# Mutating a minibinder against a Rhodobacterales sulfotransferase

The starting design is an 83-residue minibinder with four helices and a long central loop, set against a sulfotransferase family protein from Rhodobacterales. All structures and binding effects described here are computed, and none has been measured.

Target sequence: MTKPDMGNRSKRWRPRKWARGLYRRINPGFERHVMWLPEAQIGYFRVAKAANSSIRTALALAFDLTSTAGRRPSKDAFWAEQDRDRVWRMRPAAYALHPATRAGWSFTFVRHPVSRLYSCWNNKVVENPVLLPRMAEMGITRGMDFDAFVEVVARTPDAKSEIHLRSQTSIVSWRGRVLPDFVGRVENVEADWNHVRYEIQMRCGIDPGPMRRHNMRGQTGPEIAETLSPETRARIATRYAEDFRLFYPDDAEAERD

Starting design: MSARELLDFLNGETEDDLREDRRRRAQGYGNYNGDDEDPAAARRRALASGMTEAEYVQQLQREQEQDAQDALDEADEDLRRLR

Predicted structure:
Amino acid sequence: MTKPDMGNRSKRWRPRKWARGLYRRINPGFERHVMWLPEAQIGYFRVAKAANSSIRTALALAFDLTSTAGRRPSKDAFWAEQDRDRVWRMRPAAYALHPATRAGWSFTFVRHPVSRLYSCWNNKVVENPVLLPRMAEMGITRGMDFDAFVEVVARTPDAKSEIHLRSQTSIVSWRGRVLPDFVGRVENVEADWNHVRYEIQMRCGIDPGPMRRHNMRGQTGPEIAETLSPETRARIATRYAEDFRLFYPDDAEAERD
Amino acid sequence: MSARELLDFLNGETEDDLREDRRRRAQGYGNYNGDDEDPAAARRRALASGMTEAEYVQQLQREQEQDAQDALDEADEDLRRLR
């Protein structure tokens, strides 16, 4: 739409309001977190706390993306500068349906749900002086201990949760289907990132190189889980059951015990 | 329909949607900034460089304010492209 029609604005917008309601019902409120590189034909599904900043930095370097405002690739604004040009930011439904992505290759990285949740708590609830407003609306308070935090997260439906707290399954899926062609795990980052490098190199002739920095905590998900009360472990296992089933099936059996 | 127009349609980007998204961004929704950074290491580096704890906290607050403003600027640009 290049220019609004002065005489017909009210007619055009009225049908769109109810149609928008229907469209939103079948495409529930996910952010435009899929990053599509139309020249490279590579897609990246961003999962919070699962190497997202490191991967964005590697992609920016590999594809020579820069910011005229001097922003870092770990910032959303860096990618917004590229938007609808060298980068398309897409909802999962748009990625699944748009013909331009059909022949491309896409990937994501996921993280053990206990480790990811612990990292989010430490970063957003303990160390950050400003609590995200959506987390506050969920009943999260700054400095809240981890057990209390998990209780809030567990009682909040996934679709109503702040984006860092949504299940990884819901982030990377549309209508019950996991969309990325490859799902790496941050616990296997060396091998899985090498697989992504291989795929990008085969498709684009570009090697993104080894992952330069990875900002994960040192303890593994299972190690953290062993420090938790059985009640807190069970809450996480139930809340993120699909993440365990799809991406960490060996740990799903352990969490059942 | 152009590839970009189809993208906008599939992303659900009506004027009402973009205004709602702008309000959500003002409230901090969908923020992935600094997602994988190690805050403890960043804090240690800042303090080692001579920054006080209060200065470090103030820096984090300024960064969050800038991120919020950037998100609003992005939402304003989304609305502008409809015109």

Helix 1 of the binder rests its leucines on target Trp88, Met90, Leu97 and His98, and helix 2 faces target Arg20 and Arg24. The central loop sets Tyr32, Asp35 and Asp36 against the target stretch from Arg46 to Ser53. Helix 4 runs past target Pro129 and Val130 toward several basic side chains.

Each variant is compared with the working design, meaning the best design up to that point.

## 1. p.Asp17Phe

What does p.Asp17Phe do in helix 2? The variant is a much poorer predicted binder and is dropped. Asp17 forms salt bridges with target Arg20 and Arg24, whereas the phenylalanine variant finds no reliable pose. An uncharged ring probably cannot replace a carboxylate beside two arginines.

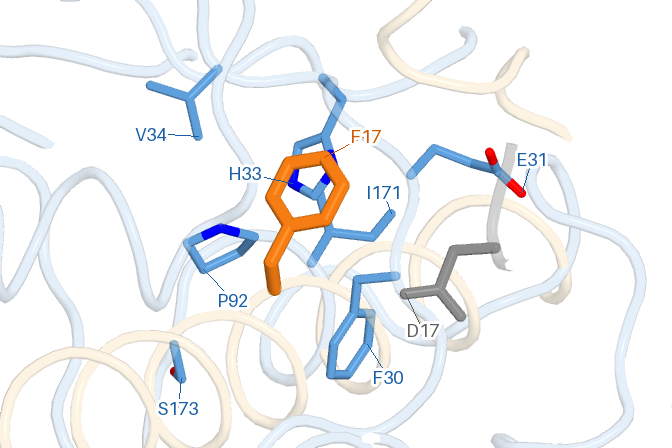
Close-up of p.Asp17Phe, with the old side chain gray, the new one orange and target residues, including Phe30, Glu31 and His33, blue. In every panel, a dashed line is a polar contact in that particular model; some don't hold up in repeat predictions, and the text doesn't count them.

## 2. p.Asp78Thr

How does p.Asp78Thr fare in helix 4? Predicted binding is reduced, so Asp78 stays. The aspartate bridges to target Arg32, though it also lies near the negative target Asp83. Threonine holds no consistent contact, and the binder shifts. The lost attraction seems to outweigh any relief from repulsion.

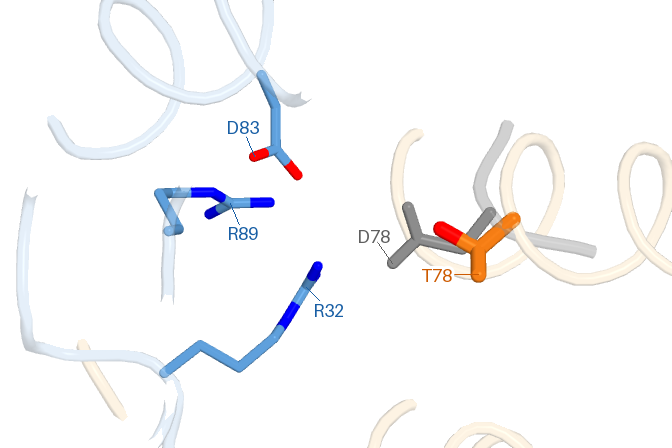
Close-up of p.Asp78Thr with target Arg32, Asp83 and Arg89.

## 3. p.Glu37Asp

What follows from p.Glu37Asp in the central loop? It is predicted to impair binding severely and is discarded. Glu37 forms a salt bridge with target Arg72; with aspartate, the binder cannot be placed with confidence. The charge is the same but the side chain is one methylene shorter, which suggests that reach matters.

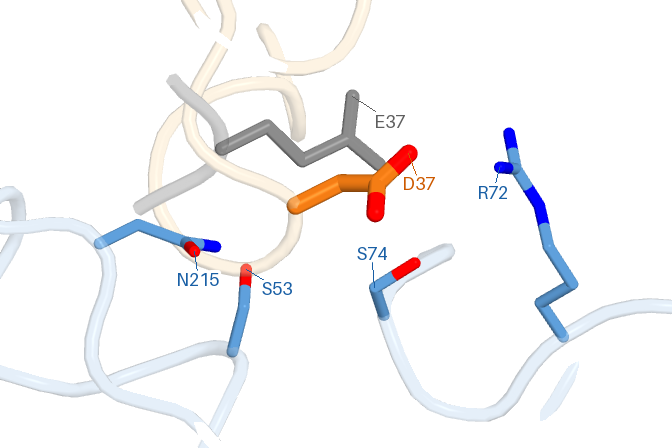
Close-up of p.Glu37Asp with target Ser53, Arg72 and Ser74.

## 4. p.Leu60Glu

What is the effect of p.Leu60Glu in helix 4? Predicted binding is sharply reduced, and leucine stays. Leu60 rests against target Pro129, while the glutamate variant has no dependable pose. A proline ring offers nonpolar surface and probably little compensation for stripping water from a carboxylate.

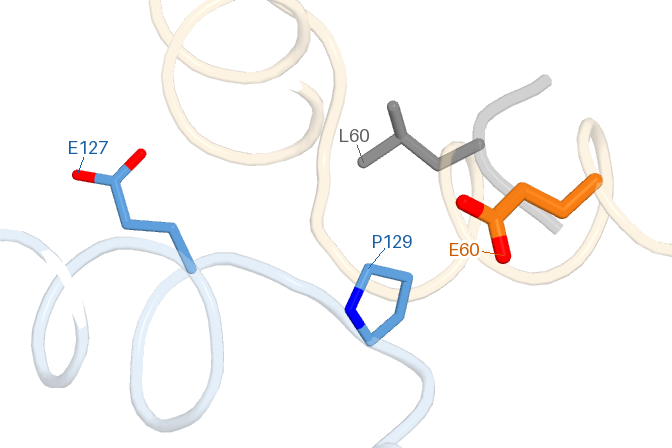
Close-up of p.Leu60Glu with target Glu127 and Pro129.

## 5. p.Asp16Glu

How does p.Asp16Glu perform in helix 2? The variant is a better predicted binder and becomes the working design. Asp16 only grazes target Arg20, and Glu16 shows no persistent contact, so local contacts do not explain the gain. Elsewhere, binder Phe9 and Thr14 now lie against target Arg20, and binder Asp35 against target His164. Glutamate's greater helix propensity may help.

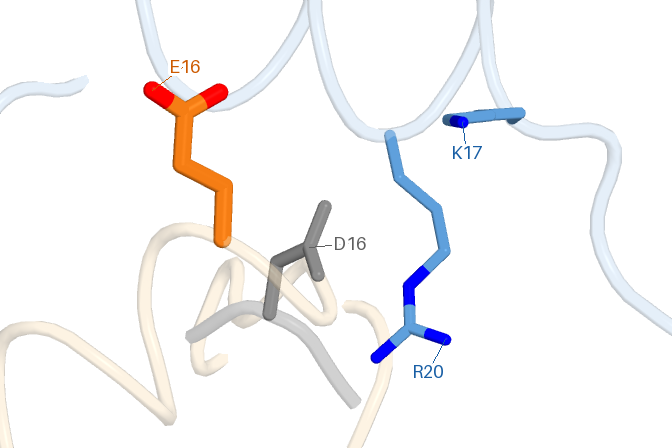
Close-up of p.Asp16Glu with target Lys17 and Arg20.

## 6. p.Gln64Arg

What happens with p.Gln64Arg in helix 4? This is a far poorer predicted binder, and it is set aside. Gln64 lies against target Val130; with arginine, no trustworthy pose emerges. A longer, charged side chain may fit badly against this largely nonpolar target loop.

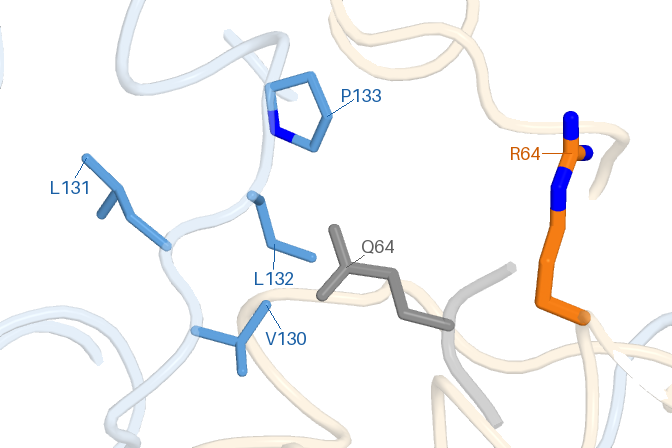
Close-up of p.Gln64Arg with target Val130, Leu131, Leu132 and Pro133.

## 7. p.Asn33Lys

How does the central loop respond to p.Asn33Lys? Predicted binding is greatly reduced, and the mutation is not kept. Asn33 touches target Lys75 and Asp76 and hydrogen-bonds to the latter's backbone. The variant adopts a different pose, in which lysine merely brushes target Glu31, Arg32 and Arg89. Repulsion from target Lys75 and the lost hydrogen bond are plausible causes.

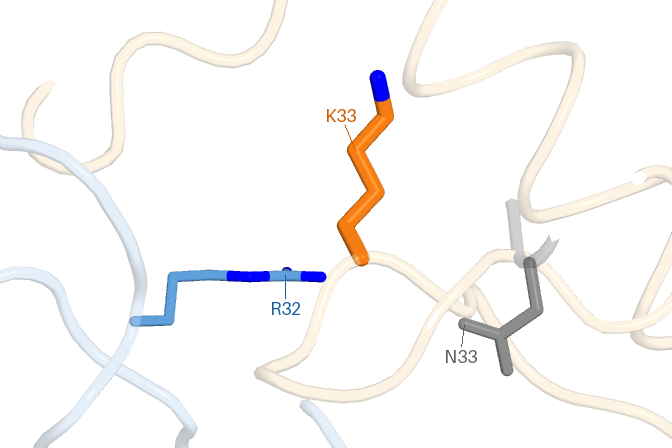
Close-up of p.Asn33Lys with target Arg32.

## 8. p.Asn33Asp

What does p.Asn33Asp do at the same position? Predicted binding is improved, and the working design takes on Asp33. Similar in shape to asparagine, it preserves the packing and the hydrogen bond. Its charge may suit target Lys75, despite the nearby target Asp76. Binder Gly34 also gains a hydrogen bond to target Lys124, and binder Gln64 trades target Val130 for Pro133 and the Leu131 backbone, so the benefit may be partly indirect.

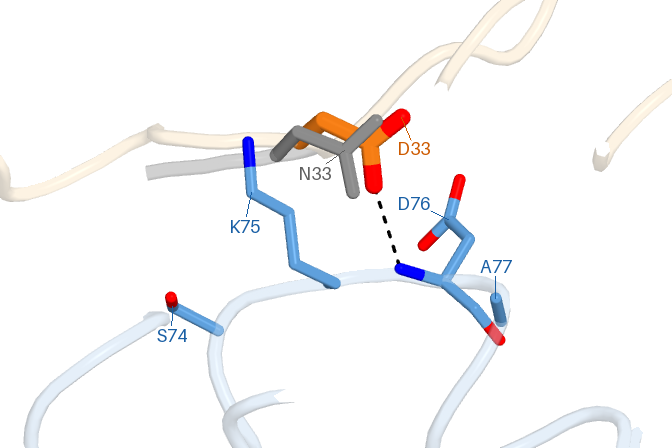
Close-up of p.Asn33Asp with target Ser74, Lys75 and Asp76.

## 9. p.Leu60Pro

What comes of p.Leu60Pro in helix 4? It is predicted to impair binding heavily, so Leu60 remains. Leucine now covers target Pro129 and Val130, but proline maintains no contact. The pose shifts, and binder Phe9, Leu10 and Arg24 lose packing too. Like glutamate, proline removes leucine's nonpolar reach, and it may also distort the helix.

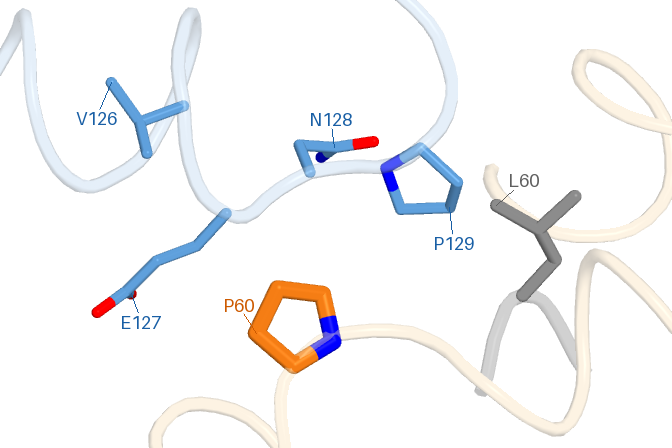
Close-up of p.Leu60Pro with target Glu127, Asn128 and Pro129.

## 10. p.Asp70Ser

Where does p.Asp70Ser, in helix 4, lead? Predicted binding is essentially unchanged, and the working design keeps Asp70. The aspartate bridges to target Arg71 and touches target Ala77, while serine only hydrogen-bonds to that arginine. A neutral polar partner appears sufficient.

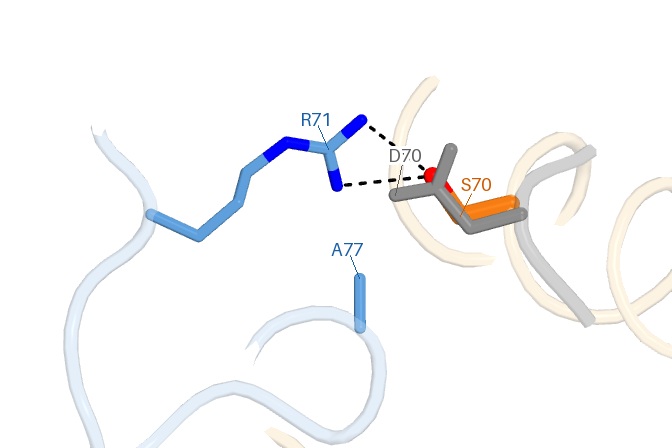
Close-up of p.Asp70Ser with target Arg71 and Ala77.

## 11. p.Asp8Asn

What does p.Asp8Asn do in helix 1? It leaves predicted binding about where it was and is not adopted. Asp8's salt bridge with target Arg84 dwindles to a glancing contact. The pair seems to contribute little, as is common when water competes for surface charges.

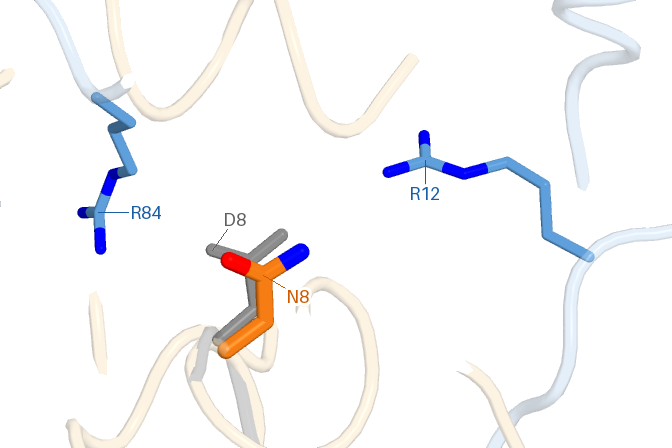
Close-up of p.Asp8Asn with target Arg12 and Arg84.

## 12. p.Gly34Asn

How does p.Gly34Asn fare in the central loop? The variant is a comparable predicted binder, so glycine stays. Both residues use their backbone to hydrogen-bond with target Ser74 and Lys124. Asparagine adds a hydrogen bond to target Arg72 and packing against target Lys75, while binder Gly30 loses its bond to target Glu31. These changes may offset each other.

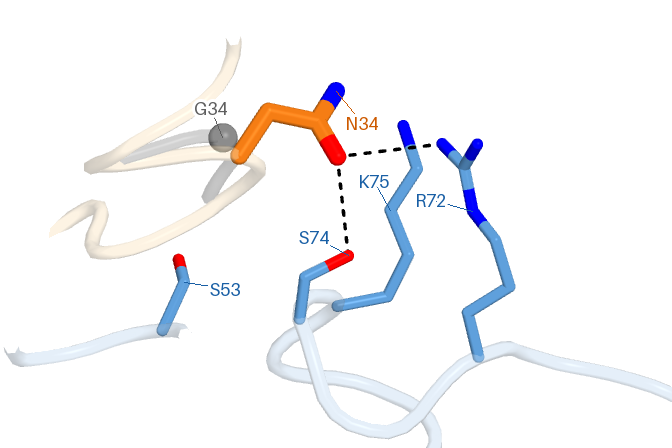
Close-up of p.Gly34Asn with target Arg72, Ser74 and Lys75.

## 13. p.Arg4Gln

What follows from p.Arg4Gln in helix 1? Predicted binding hardly changes, and Arg4 is retained. Arginine lies along target Arg84 and hydrogen-bonds to its backbone; glutamine keeps only the packing. Removing a positive charge beside another may compensate for the missing bond.

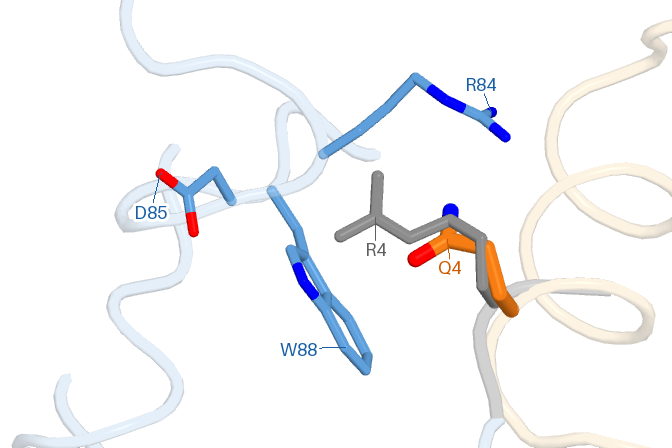
Close-up of p.Arg4Gln with target Arg84, Asp85 and Trp88.

## 14. p.Asp21Leu

What is the effect of p.Asp21Leu in helix 2? The variant is neither a better nor a poorer predicted binder and is not carried forward. Asp21 contacts target Phe30, whereas leucine only skims target Phe30 and Arg32. Nonpolar character alone seems to add little here.

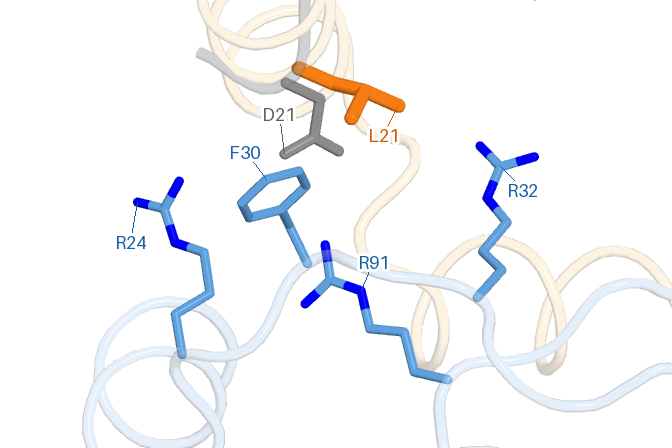
Close-up of p.Asp21Leu with target Phe30 and Arg32.

## 15. p.Asp21Tyr

How does p.Asp21Tyr perform at that position? It is predicted to improve binding and joins the working design. Where aspartate touches only target Phe30, tyrosine lies against both Phe30 and Arg32. A broad aromatic ring can pack with a phenyl ring and a flat guanidinium group, which may explain why it outdoes leucine. Salt bridges also appear from binder Arg25 to target Asp76 and from binder Glu74 to target Arg32.

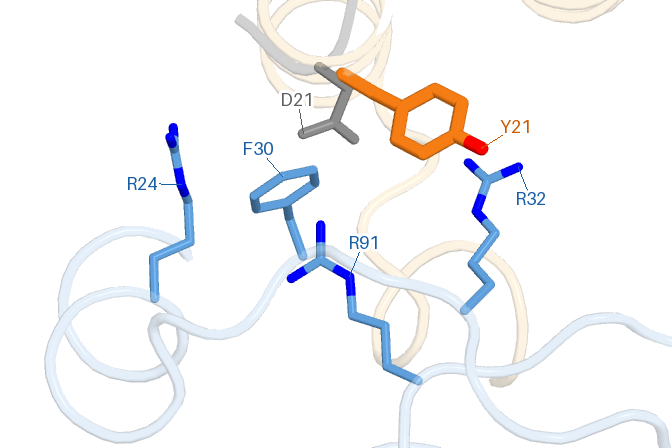
Close-up of p.Asp21Tyr with target Arg24, Phe30 and Arg32.

## 16. p.Glu13Asp

What happens with p.Glu13Asp, in the loop after helix 1? Predicted binding is much the same, and Glu13 stays. Either acid bridges to target Arg32 and Arg84. Unlike at binder position 37, the shorter side chain apparently still reaches its partners.

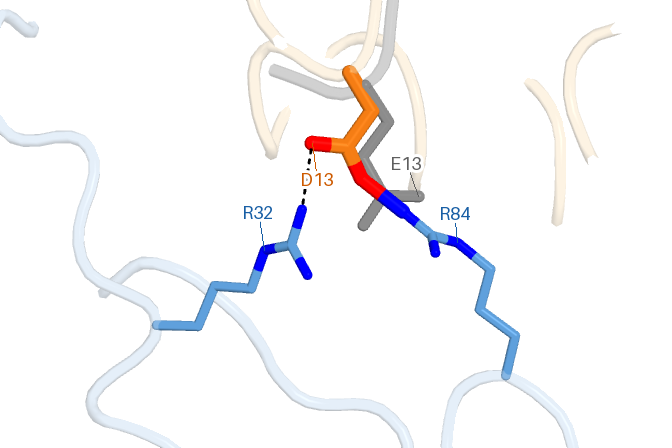
Close-up of p.Glu13Asp with target Arg32 and Arg84.

## 17. p.Asp33Lys

What does p.Asp33Lys do in the central loop? The result is a much poorer predicted binder, which is discarded. Asp33 sits against target Lys75 and bonds to the backbone of target Asp76; the lysine variant has no credible pose. Together with variants 7 and 8, this suggests a site suited to a short hydrogen-bond acceptor rather than a long cation.

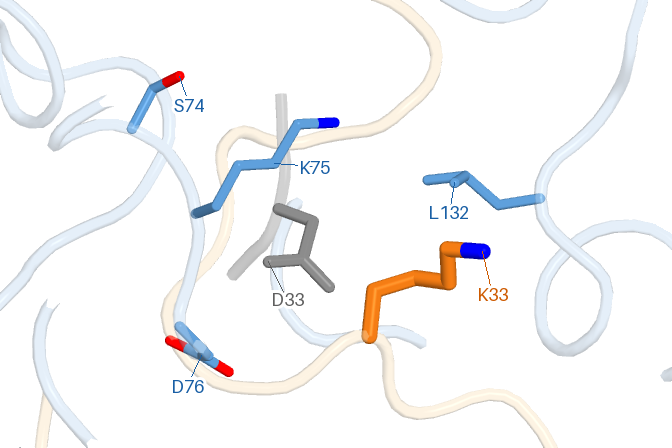
Close-up of p.Asp33Lys with target Ser74, Lys75 and Asp76.

## 18. p.Gly30Lys

How does the central loop respond to p.Gly30Lys? Predicted binding is strongly reduced, so Gly30 remains. Glycine's backbone hydrogen-bonds to target Glu31. With lysine the binder shifts, the new side chain just grazes target Arg71, and binder Tyr21 leaves target Phe30. Since that hydrogen bond disappears harmlessly in other variants, the likelier cause is added bulk, added charge or the loss of glycine's backbone freedom.

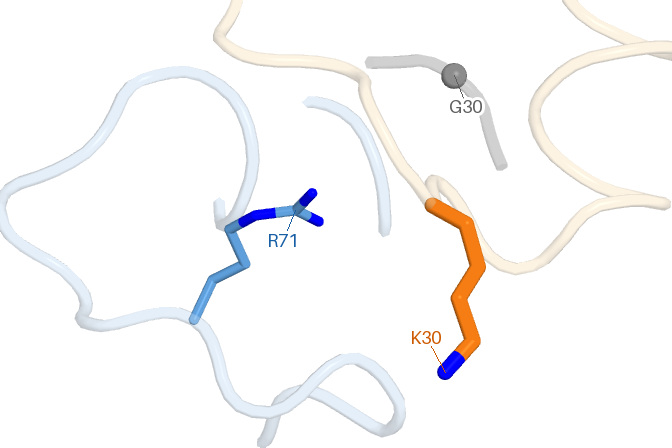
Close-up of p.Gly30Lys with target Arg71.

## The resulting design

The best design is variant 15, which carries p.Asp16Glu/p.Asp21Tyr/p.Asn33Asp. It is a far better predicted binder than the starting design, and its interface is modelled with confidence. In this model, binder Glu16 does form a salt bridge with target Arg24.

Final design: MSARELLDFLNGETEEDLREYRRRRAQGYGNYDGDDEDPAAARRRALASGMTEAEYVQQLQREQEQDAQDALDEADEDLRRLR

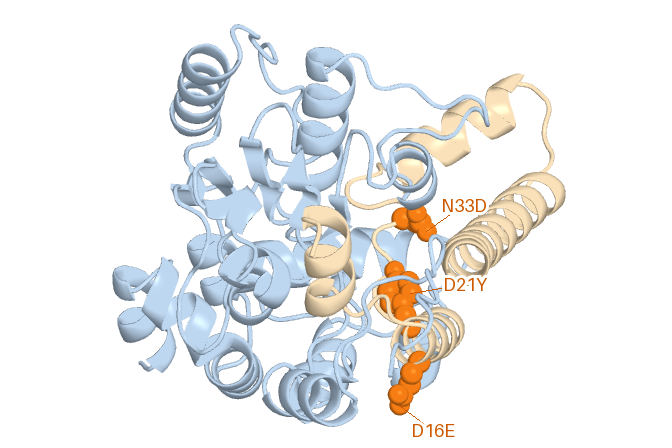
The whole final complex, with the target pale blue, the binder pale orange and the side chains that differ from the start as orange spheres.

## What this target wants from a binder

The predictions favor acids placed to meet the target's basic side chains: binder Asp17 by target Arg24, Asp33 by target Lys75 and the full length of Glu37 toward target Arg72. They also prefer glutamate to aspartate at binder position 16, and aspartate to threonine at 78. Not every charge matters, since neutral polar residues serve about equally well at binder positions 4, 8 and 70.

For packing, they favor an aromatic ring at binder position 21, against target Phe30 and Arg32, with Leu60 and Gln64 along the target loop from Pro129 to Pro133. The helix 1 leucines and binder Tyr32, Asp35 and Asp36 also carry much of the modelled interface, though no variant tests them.

The predictions argue against lysine at binder positions 30 and 33, arginine at 64, glutamate or proline at 60, phenylalanine at 17 and a shortened acid at 37.